# A minibinder against a Xanthomonadales PD-(D/E)XK motif protein

The starting design was a 64-residue minibinder that laid three strands against its target, a PD-(D/E)XK motif protein from Xanthomonadales.

Target sequence: MGPPEIRGLIGELIVLERLVDSVGAIAALHAWVAPDDHPQDFALNTSIIEVKTRVSGARPRVQISSLEQLESAHLPINLVVVELVPSSGSSSFSLNDIVDRVLSRFDEIGAEAREATEAALAARGYLRLDAYSVEHYTVAGIRAFAVGEEFPRLIRSTINHAVCEASYALDLTALASFERLLIEVIPEGTKN

Starting binder: MSLREKVEELVKEYVKGDKKPRILFNPEKKDEIVAYVSYKDEDGRLVFLIVYVEDGKLKIKRQN

A model of the two together, with the target as the first chain:
């Protein structure tokens, strides 16, 4: 994986960890559908999450890579934007660090949970390489946006049918009216 | 039969054909859910099921 794919997986794993705290480890792993070639990253009982990762200081935009990413027939979509800061401090992490942290959490559940998580990581394109320990990050913030009817997007159901594929960038500064509290998208869990 | 074998049998009966469902057992038992099940239907859409305990019996239902 190159740097954009590395950061994309980091963003998905950050959201996965939040979902583990919100709905439980197995429910969170079940919801993580990006490894299954799903157009979105997470499919929860009541909503869908598409994760985008950006680096602080970059232009305030996110890339939408298909007509399918922001369209769902039956569930509302939330766009979750993870902002990373390149960092070298003791609280920073690499891709290998967050993978190890995630695997340790599922190992606490049991060997089968760990194995299922390893399989999901492999399907997502992760193989452990020393190169994935080089770049370190901290999380500067996580923002959530409701992808409603008025949300600026290109979707297959309304676009000219001659357009078979699309890739485009959204200006985050233009999305302010769609912003939600993250806790509304990923609620704090209660322990059972 | 073990709980795992009962869950696997219930899933096999519910999910007809060669769908190859993925079963994730839930030792946390949150919300009385014993397992989460997913598979792709003939159209390639993800189907989500839960296996749960109600009145001392295992039941299965669709989430989506």
């Amino acid at each position: 994986m190159g740097p954009p794919e590395i950061r994309g997986l980091i963003g998905e794993l950050i959201v996965l960890e939040r979902l583990v705290d919100s709905v439980g480890a197995i429910a969170a792993l079940h919801a993580w559908v990006a490894p299954d070639d799903h157009p979105q990253d997470f499919a929860l009982n009541t909503s869908i999450i598409e994760v985008k990762t950006r680096v602080s200081g970059a232009r305030p935009r996110v890339q939408i890579s298909s007509l399918e990413q922001l369209e769902s027939a039956h569930l509302p979509i939330n766009l979750v934007v993870v902002e990373l800061v390149p960092s070298s401090g003791s609280s920073s992490f690499s891709l290998n660090d967050i993978v190890d942290r995630v695997l340790s959490r599922f190992d606490e559940i049991g060997a089968e949970a760990r194995e299922a998580t390893e399989a999901a990581l492999a399907a997502r394109g992760y193989l452990r390489l020393d190169a994935y320990s080089v770049e370190h990050y901290t999380v500067a913030g996580i923002r959530a946006f409701a992808v409603g009817e008025e949300f600026p997007r290109l979707i297959r159901s309304t676009i000219n049918h001659a357009v078979c594929e699309a890739s485009y960038a959204l200006d985050l500064t233009a999305l302010a009216s769609f912003e939600r509290l993250l806790i509304e998208v990923i609620p704090e869990g209660t322990k059972n | 039969m073990s709980l795992r074998e009962k869950v696997e049998e219930l899933v096999k009966e519910y999910v007809k054909g060669d769908k190859k469902p993925r079963i994730l057992f839930n030792p946390e038992k949150k919300d009385e859910i014993v397992a989460y099940v997913s598979y792709k239907d003939e159209d390639g859409r993800l189907v989500f099921l839960i296996v749960y305990v109600e009145d001392g019996k295992l039941k299965i239902k669709r989430q989506n």

Nothing here was measured: all structures and effects are predictions.

The binder's L24, Y36 and F48 gathered around the target's helical H30, while binder L46 covered target V33 and H38. Binder N26 rested on target I26, and binder P27 and E28 on target I109. Polar links ran from binder R4 to target E112, and from binder E28 and K40 to the backbone of target A25 and D36, respectively.

## Y36N + V37K

What Y36N + V37K did, basically, was reduce predicted binding sharply. On the second strand, binder Y36 had covered target I26, A27 and H30, while binder V37 only grazed that histidine. The mutant had no reliable placement. Asparagine offers far less surface than tyrosine, a plausible cause, though the lysine may have contributed.

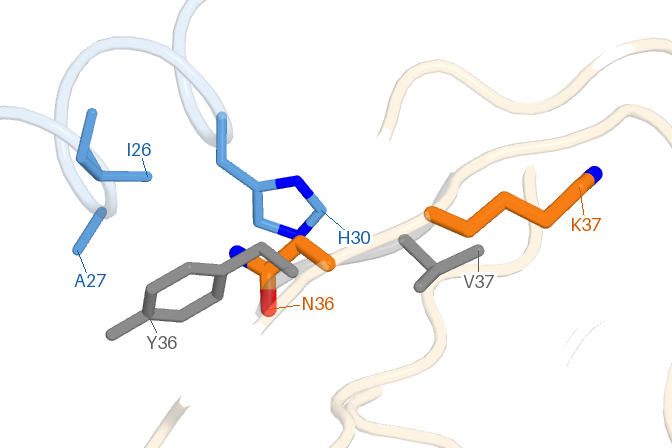
Y36N + V37K, overlaid on the earlier pose near target I26, A27 and H30, with old side chains gray, new ones orange and target residues blue. Each close-up shows one of several predicted models, with close polar atoms joined by dashes; only those that persist from model to model count as bonds in the text.

## K30R + V37F + L46D

Engineered into the running best, K30R + V37F + L46D greatly loosened modelled binding, leaving no dependable pose. Binder K30, in a loop, and V37 had been marginal contacts, but third-strand L46 had lain against target V33 and H38. Putting a carboxylate beside that valine was probably costly.

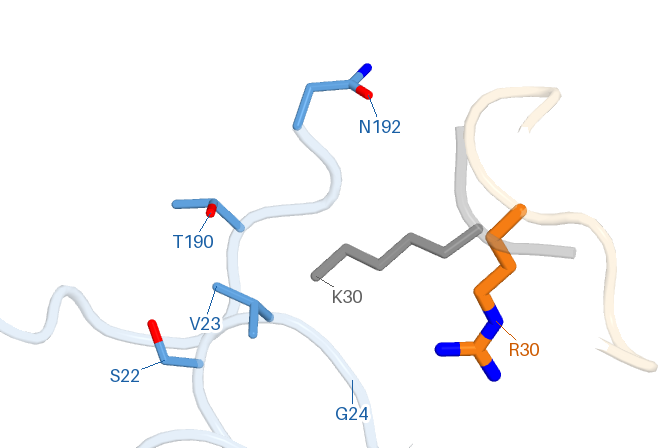
K30R with target S22, V23, G24, T190 and N192.

## K6E + N26D

The outcome of K6E + N26D was a predicted gain in binding, and this mutant became the running best. The binder's helical position 6 made no lasting target contact before or after, and its loop residue D26 rested on target I26 just as asparagine had. Both changes made the binder more negative, but their contacts do not explain the gain.

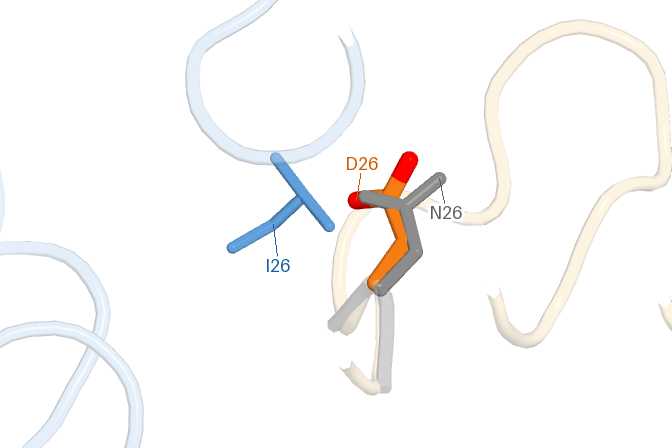
N26D beside target I26.

## R4N + P27G + V37K

Carrying R4N + P27G + V37K, the binder formed a much weaker predicted interaction than the running best, with no settled pose. Asparagine lacks the charge and reach that let binder R4 pair with target E112. Glycine removed the proline ring that had touched target I109, and may have slackened the binder's loop. The lysine's share is unknown.

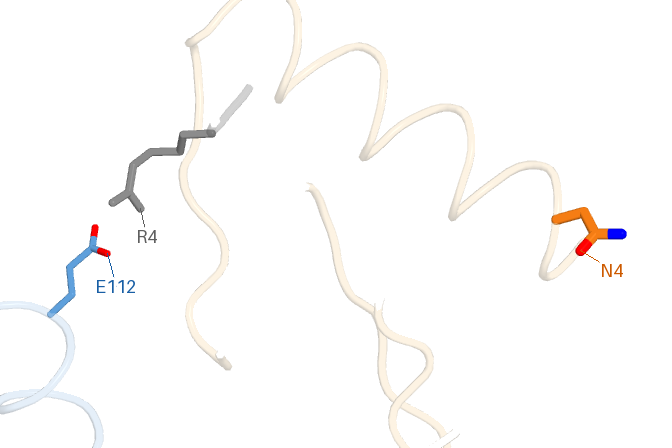
R4N overlaid on the earlier pose, near target E112.

## R22A + Y36V

What R22A + Y36V did was cut computed binding severely. Binder R22, on the first strand, had merely brushed target L29 and H30, whereas binder Y36 had spanned target I26, A27 and H30. No convincing complex emerged. Valine suits a strand, but was probably too short to replace the ring.

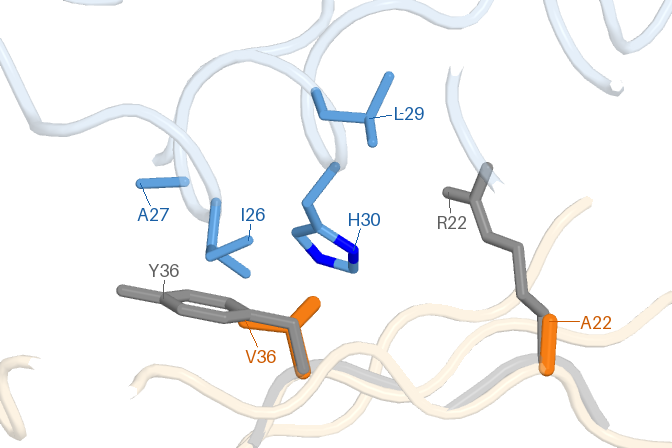
Y36V + R22A overlaid on the earlier pose, with target I26, A27, L29 and H30.

## K30L + Y36L + F48Y

Built into the running best, K30L + Y36L + F48Y loosened predicted binding drastically, and the pose became uncertain. Binder K30 had by now been resting on target V23, and binder F48 on target H30, V33 and A43. Leucine at binder position 36 lacked tyrosine's flat face, while the new hydroxyl at 48 may have crowded a largely nonpolar patch.

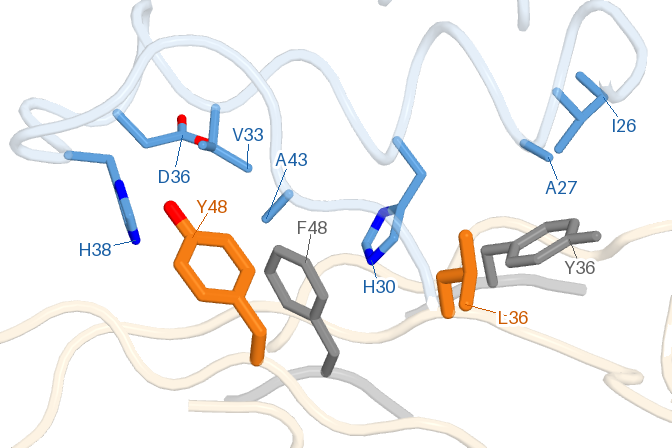
F48Y + Y36L among target I26, A27, H30, V33, D36, H38 and A43.

## R22S + F25V + P27V

The outcome of R22S + F25V + P27V was a large loss of modelled binding, without a trustworthy pose. The binder's R22 and F25 had barely reached the target, and its P27 had leaned on target I109. Valine is nonpolar too, but cannot restrain a backbone as proline does. Shrinking F25 might also have disturbed the binder's fold.

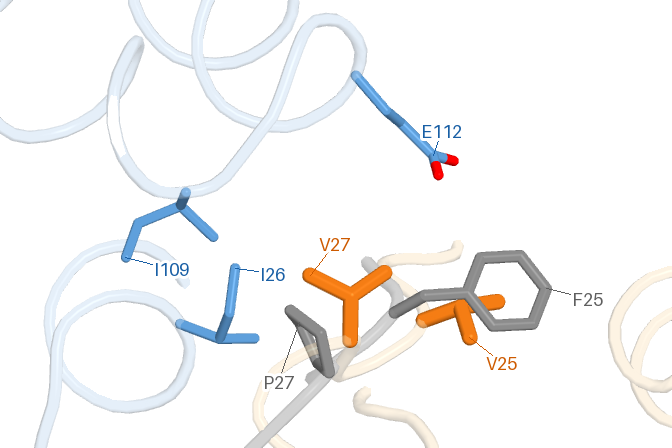
P27V + F25V near target I26, I109 and E112.

## D26M + S38Y

With D26M + S38Y, the predicted interaction was far weaker than that of the running best, and could not be placed reliably. Binder D26 had touched target I26, and second-strand S38 had skimmed target H30. Methionine would seem a natural partner for isoleucine, so perhaps the loop needed a short polar residue, or the tyrosine lacked room.

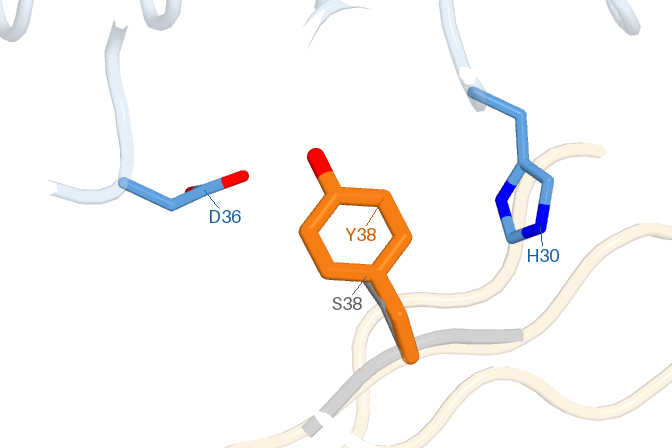
S38Y overlaid on the earlier pose, near target H30 and D36.

## V37S + S38L + L46V

What V37S + S38L + L46V did, basically, was lower expected binding steeply, with no clear pose remaining. Binder V37 and S38 had only fringed target H30, while binder L46 had met target V33 and D36. Valine may have fallen short of those partners, although the other changes could have unsettled the second strand.

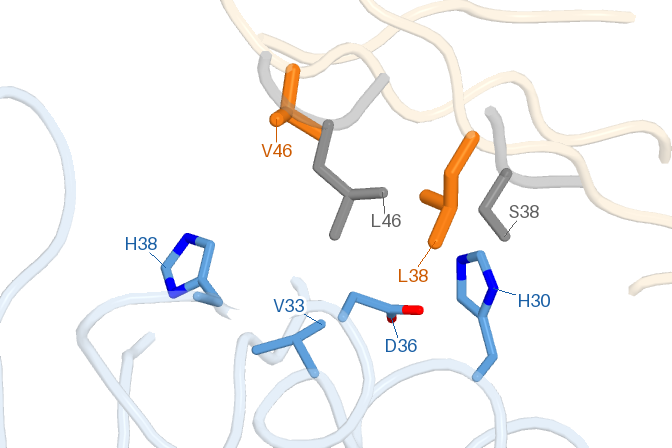
L46V + S38L overlaid on the earlier pose, with target H30, V33, D36 and H38.

## L24Y + Q63I

Introduced into the running best, L24Y + Q63I greatly loosened computed binding and left the placement unresolved. Binder L24 had nestled against target I26, L29 and H30, where tyrosine may be too bulky. Near the binder's C terminus, Q63 had hydrogen-bonded to target H30, which an isoleucine side chain cannot do.

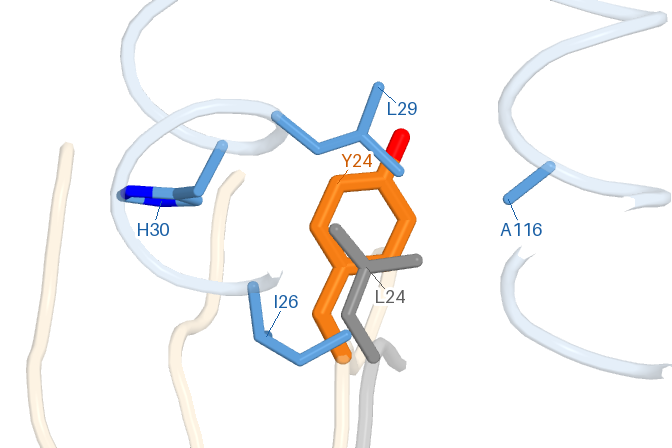
L24Y with target I26, L29, H30 and A116.

## L24F + L46I + F48V

The outcome of L24F + L46I + F48V was a heavy loss of predicted binding, with no credible pose. All three binder positions stayed hydrophobic, which suggests that shape mattered. A ring replaced the leucine facing target L29, and beta-branched side chains replaced both residues covering target V33.

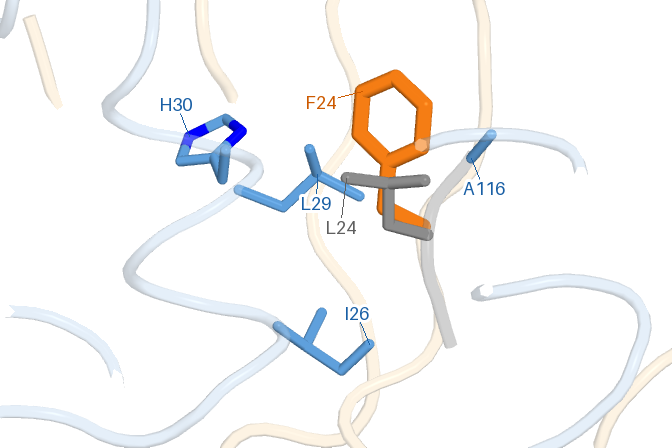
L24F overlaid on the earlier pose, with target I26, L29, H30 and A116.

## R22M + P27A + K40I

Carrying R22M + P27A + K40I, the binder was predicted to interact much more weakly than the running best, and found no definite position. Binder R22 had contributed little contact. Alanine offered target I109 less surface than proline, and isoleucine lacked the amine with which binder K40 could hydrogen-bond to the backbone of target D36. Either loss might have mattered.

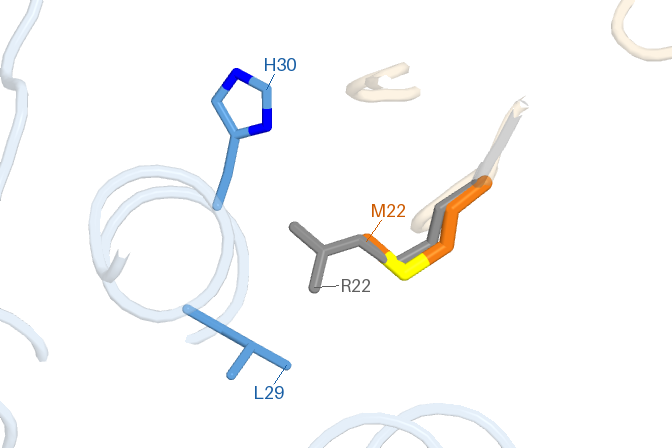
R22M overlaid on the earlier pose, near target L29 and H30.

## K30D + F48K + Q63L

What K30D + F48K + Q63L did was reduce modelled binding, although a pose survived. Binder residue 30 left target V23 and just grazed target K191. Binder K48 still lay on target H30 and hydrogen-bonded to the backbone of target A43, but lost target V33. Binder L63 touched target N45 in place of the bond to H30, which instead bonded to the backbone of binder V37. The new contacts apparently did not repay those lost.

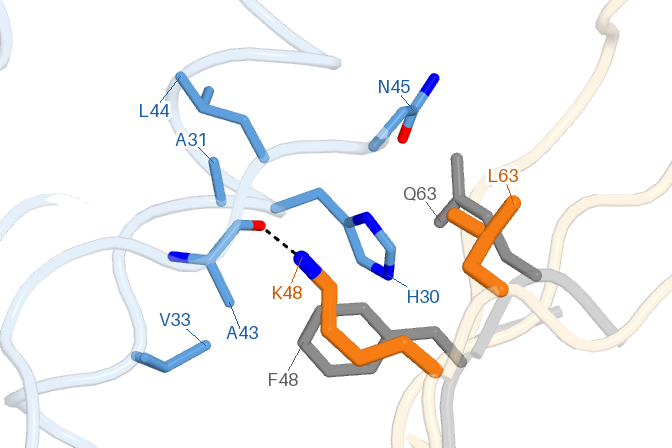
F48K + Q63L among target H30, A31, V33, A43, L44 and N45.

## Y36S + F48V

Engineered into the running best, Y36S + F48V loosened predicted binding markedly, leaving no reliable complex. Both binder rings flanking target H30 gave way to small side chains, probably exposing target I26 and A27 on one side and V33 and A43 on the other.

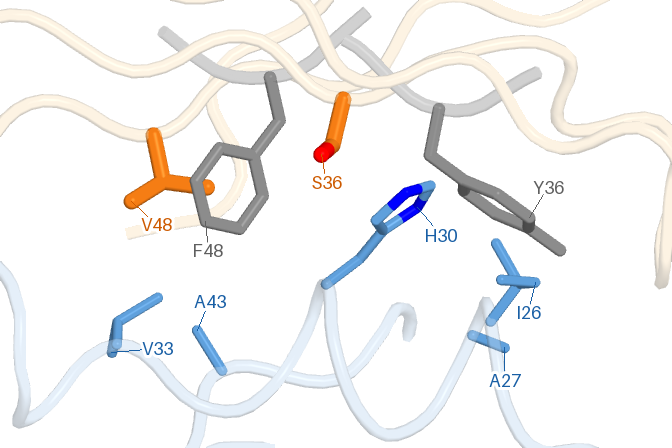
Y36S + F48V overlaid on the earlier pose, with target I26, A27, H30, V33 and A43.

## R4Q + S38G + L46K

The outcome of R4Q + S38G + L46K was a major loss of computed binding, with the pose undetermined. Neutral glutamine could not keep the salt bridge to target E112, and glycine tends to destabilize strands. Lysine at binder position 46 might have complemented target D36, but probably suited target V33 less well than leucine.

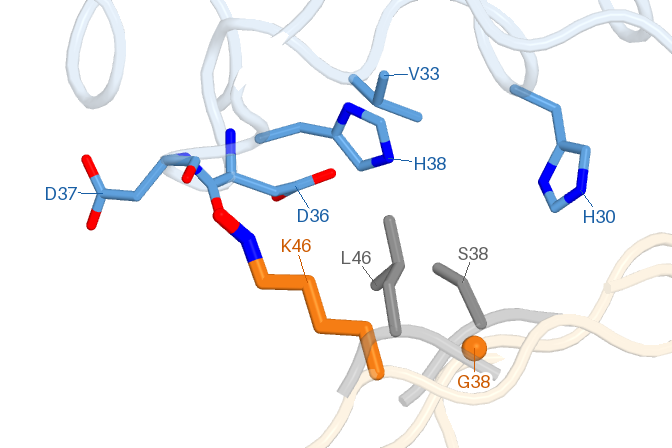
L46K + S38G overlaid on the earlier pose, with target H30, V33, D36, D37 and H38.

## K30N + F48L + V53K

Carrying K30N + F48L + V53K, the binder formed a far stronger predicted interaction than the running best, and replaced it. Binder L48 kept target H30 and V33 but gave up A43. Binder N30 let go of target V23, and binder position 53, on the third strand, had no lasting contact either way. Binder K40 now also packed against target D36. Leucine may have let the sheet settle better, but these contacts hardly explain so large a gain, and no change can be credited alone.

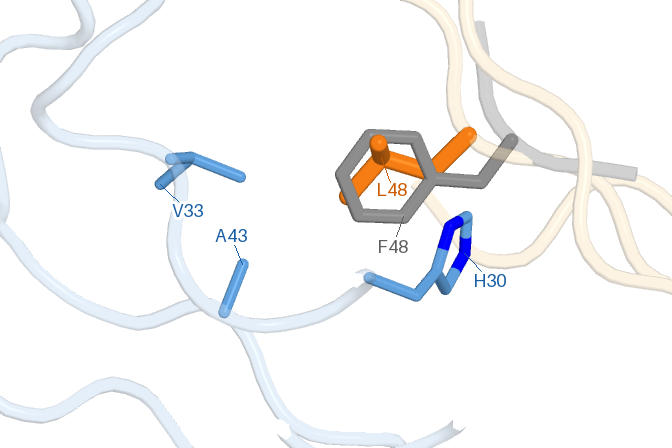
F48L with target H30, V33 and A43.

## What this target wants from a binder

The best design overall carried K6E + N26D + K30N + F48L + V53K. Its predicted binding was far better than the start's, with a confidently modelled interface.

Final binder: MSLREEVEELVKEYVKGDKKPRILFDPEKNDEIVAYVSYKDEDGRLVLLIVYKEDGKLKIKRQN

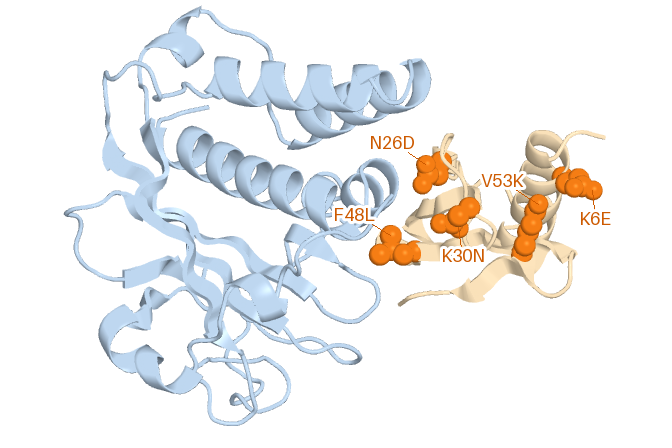
The final complex, target pale blue and binder pale orange, with side chains that differ from the start as orange spheres.

The predictions favor a fitted, largely hydrophobic sheet over target I26, L29, H30 and V33. On the binder, that means tyrosine at 36 and leucines at 24, 46 and 48. Around this core, they favor keeping binder R4 for target E112, binder P27 for target I109, binder K40 for target D36 and binder Q63 for target H30, with a short polar residue at binder position 26.

They disfavor shrinking binder position 36, placing rings at 24, putting charged or beta-branched residues at 46 or 48, and enlarging or removing the small side chain at 38. Because every mutant combined changes, these preferences remain inferences about each position.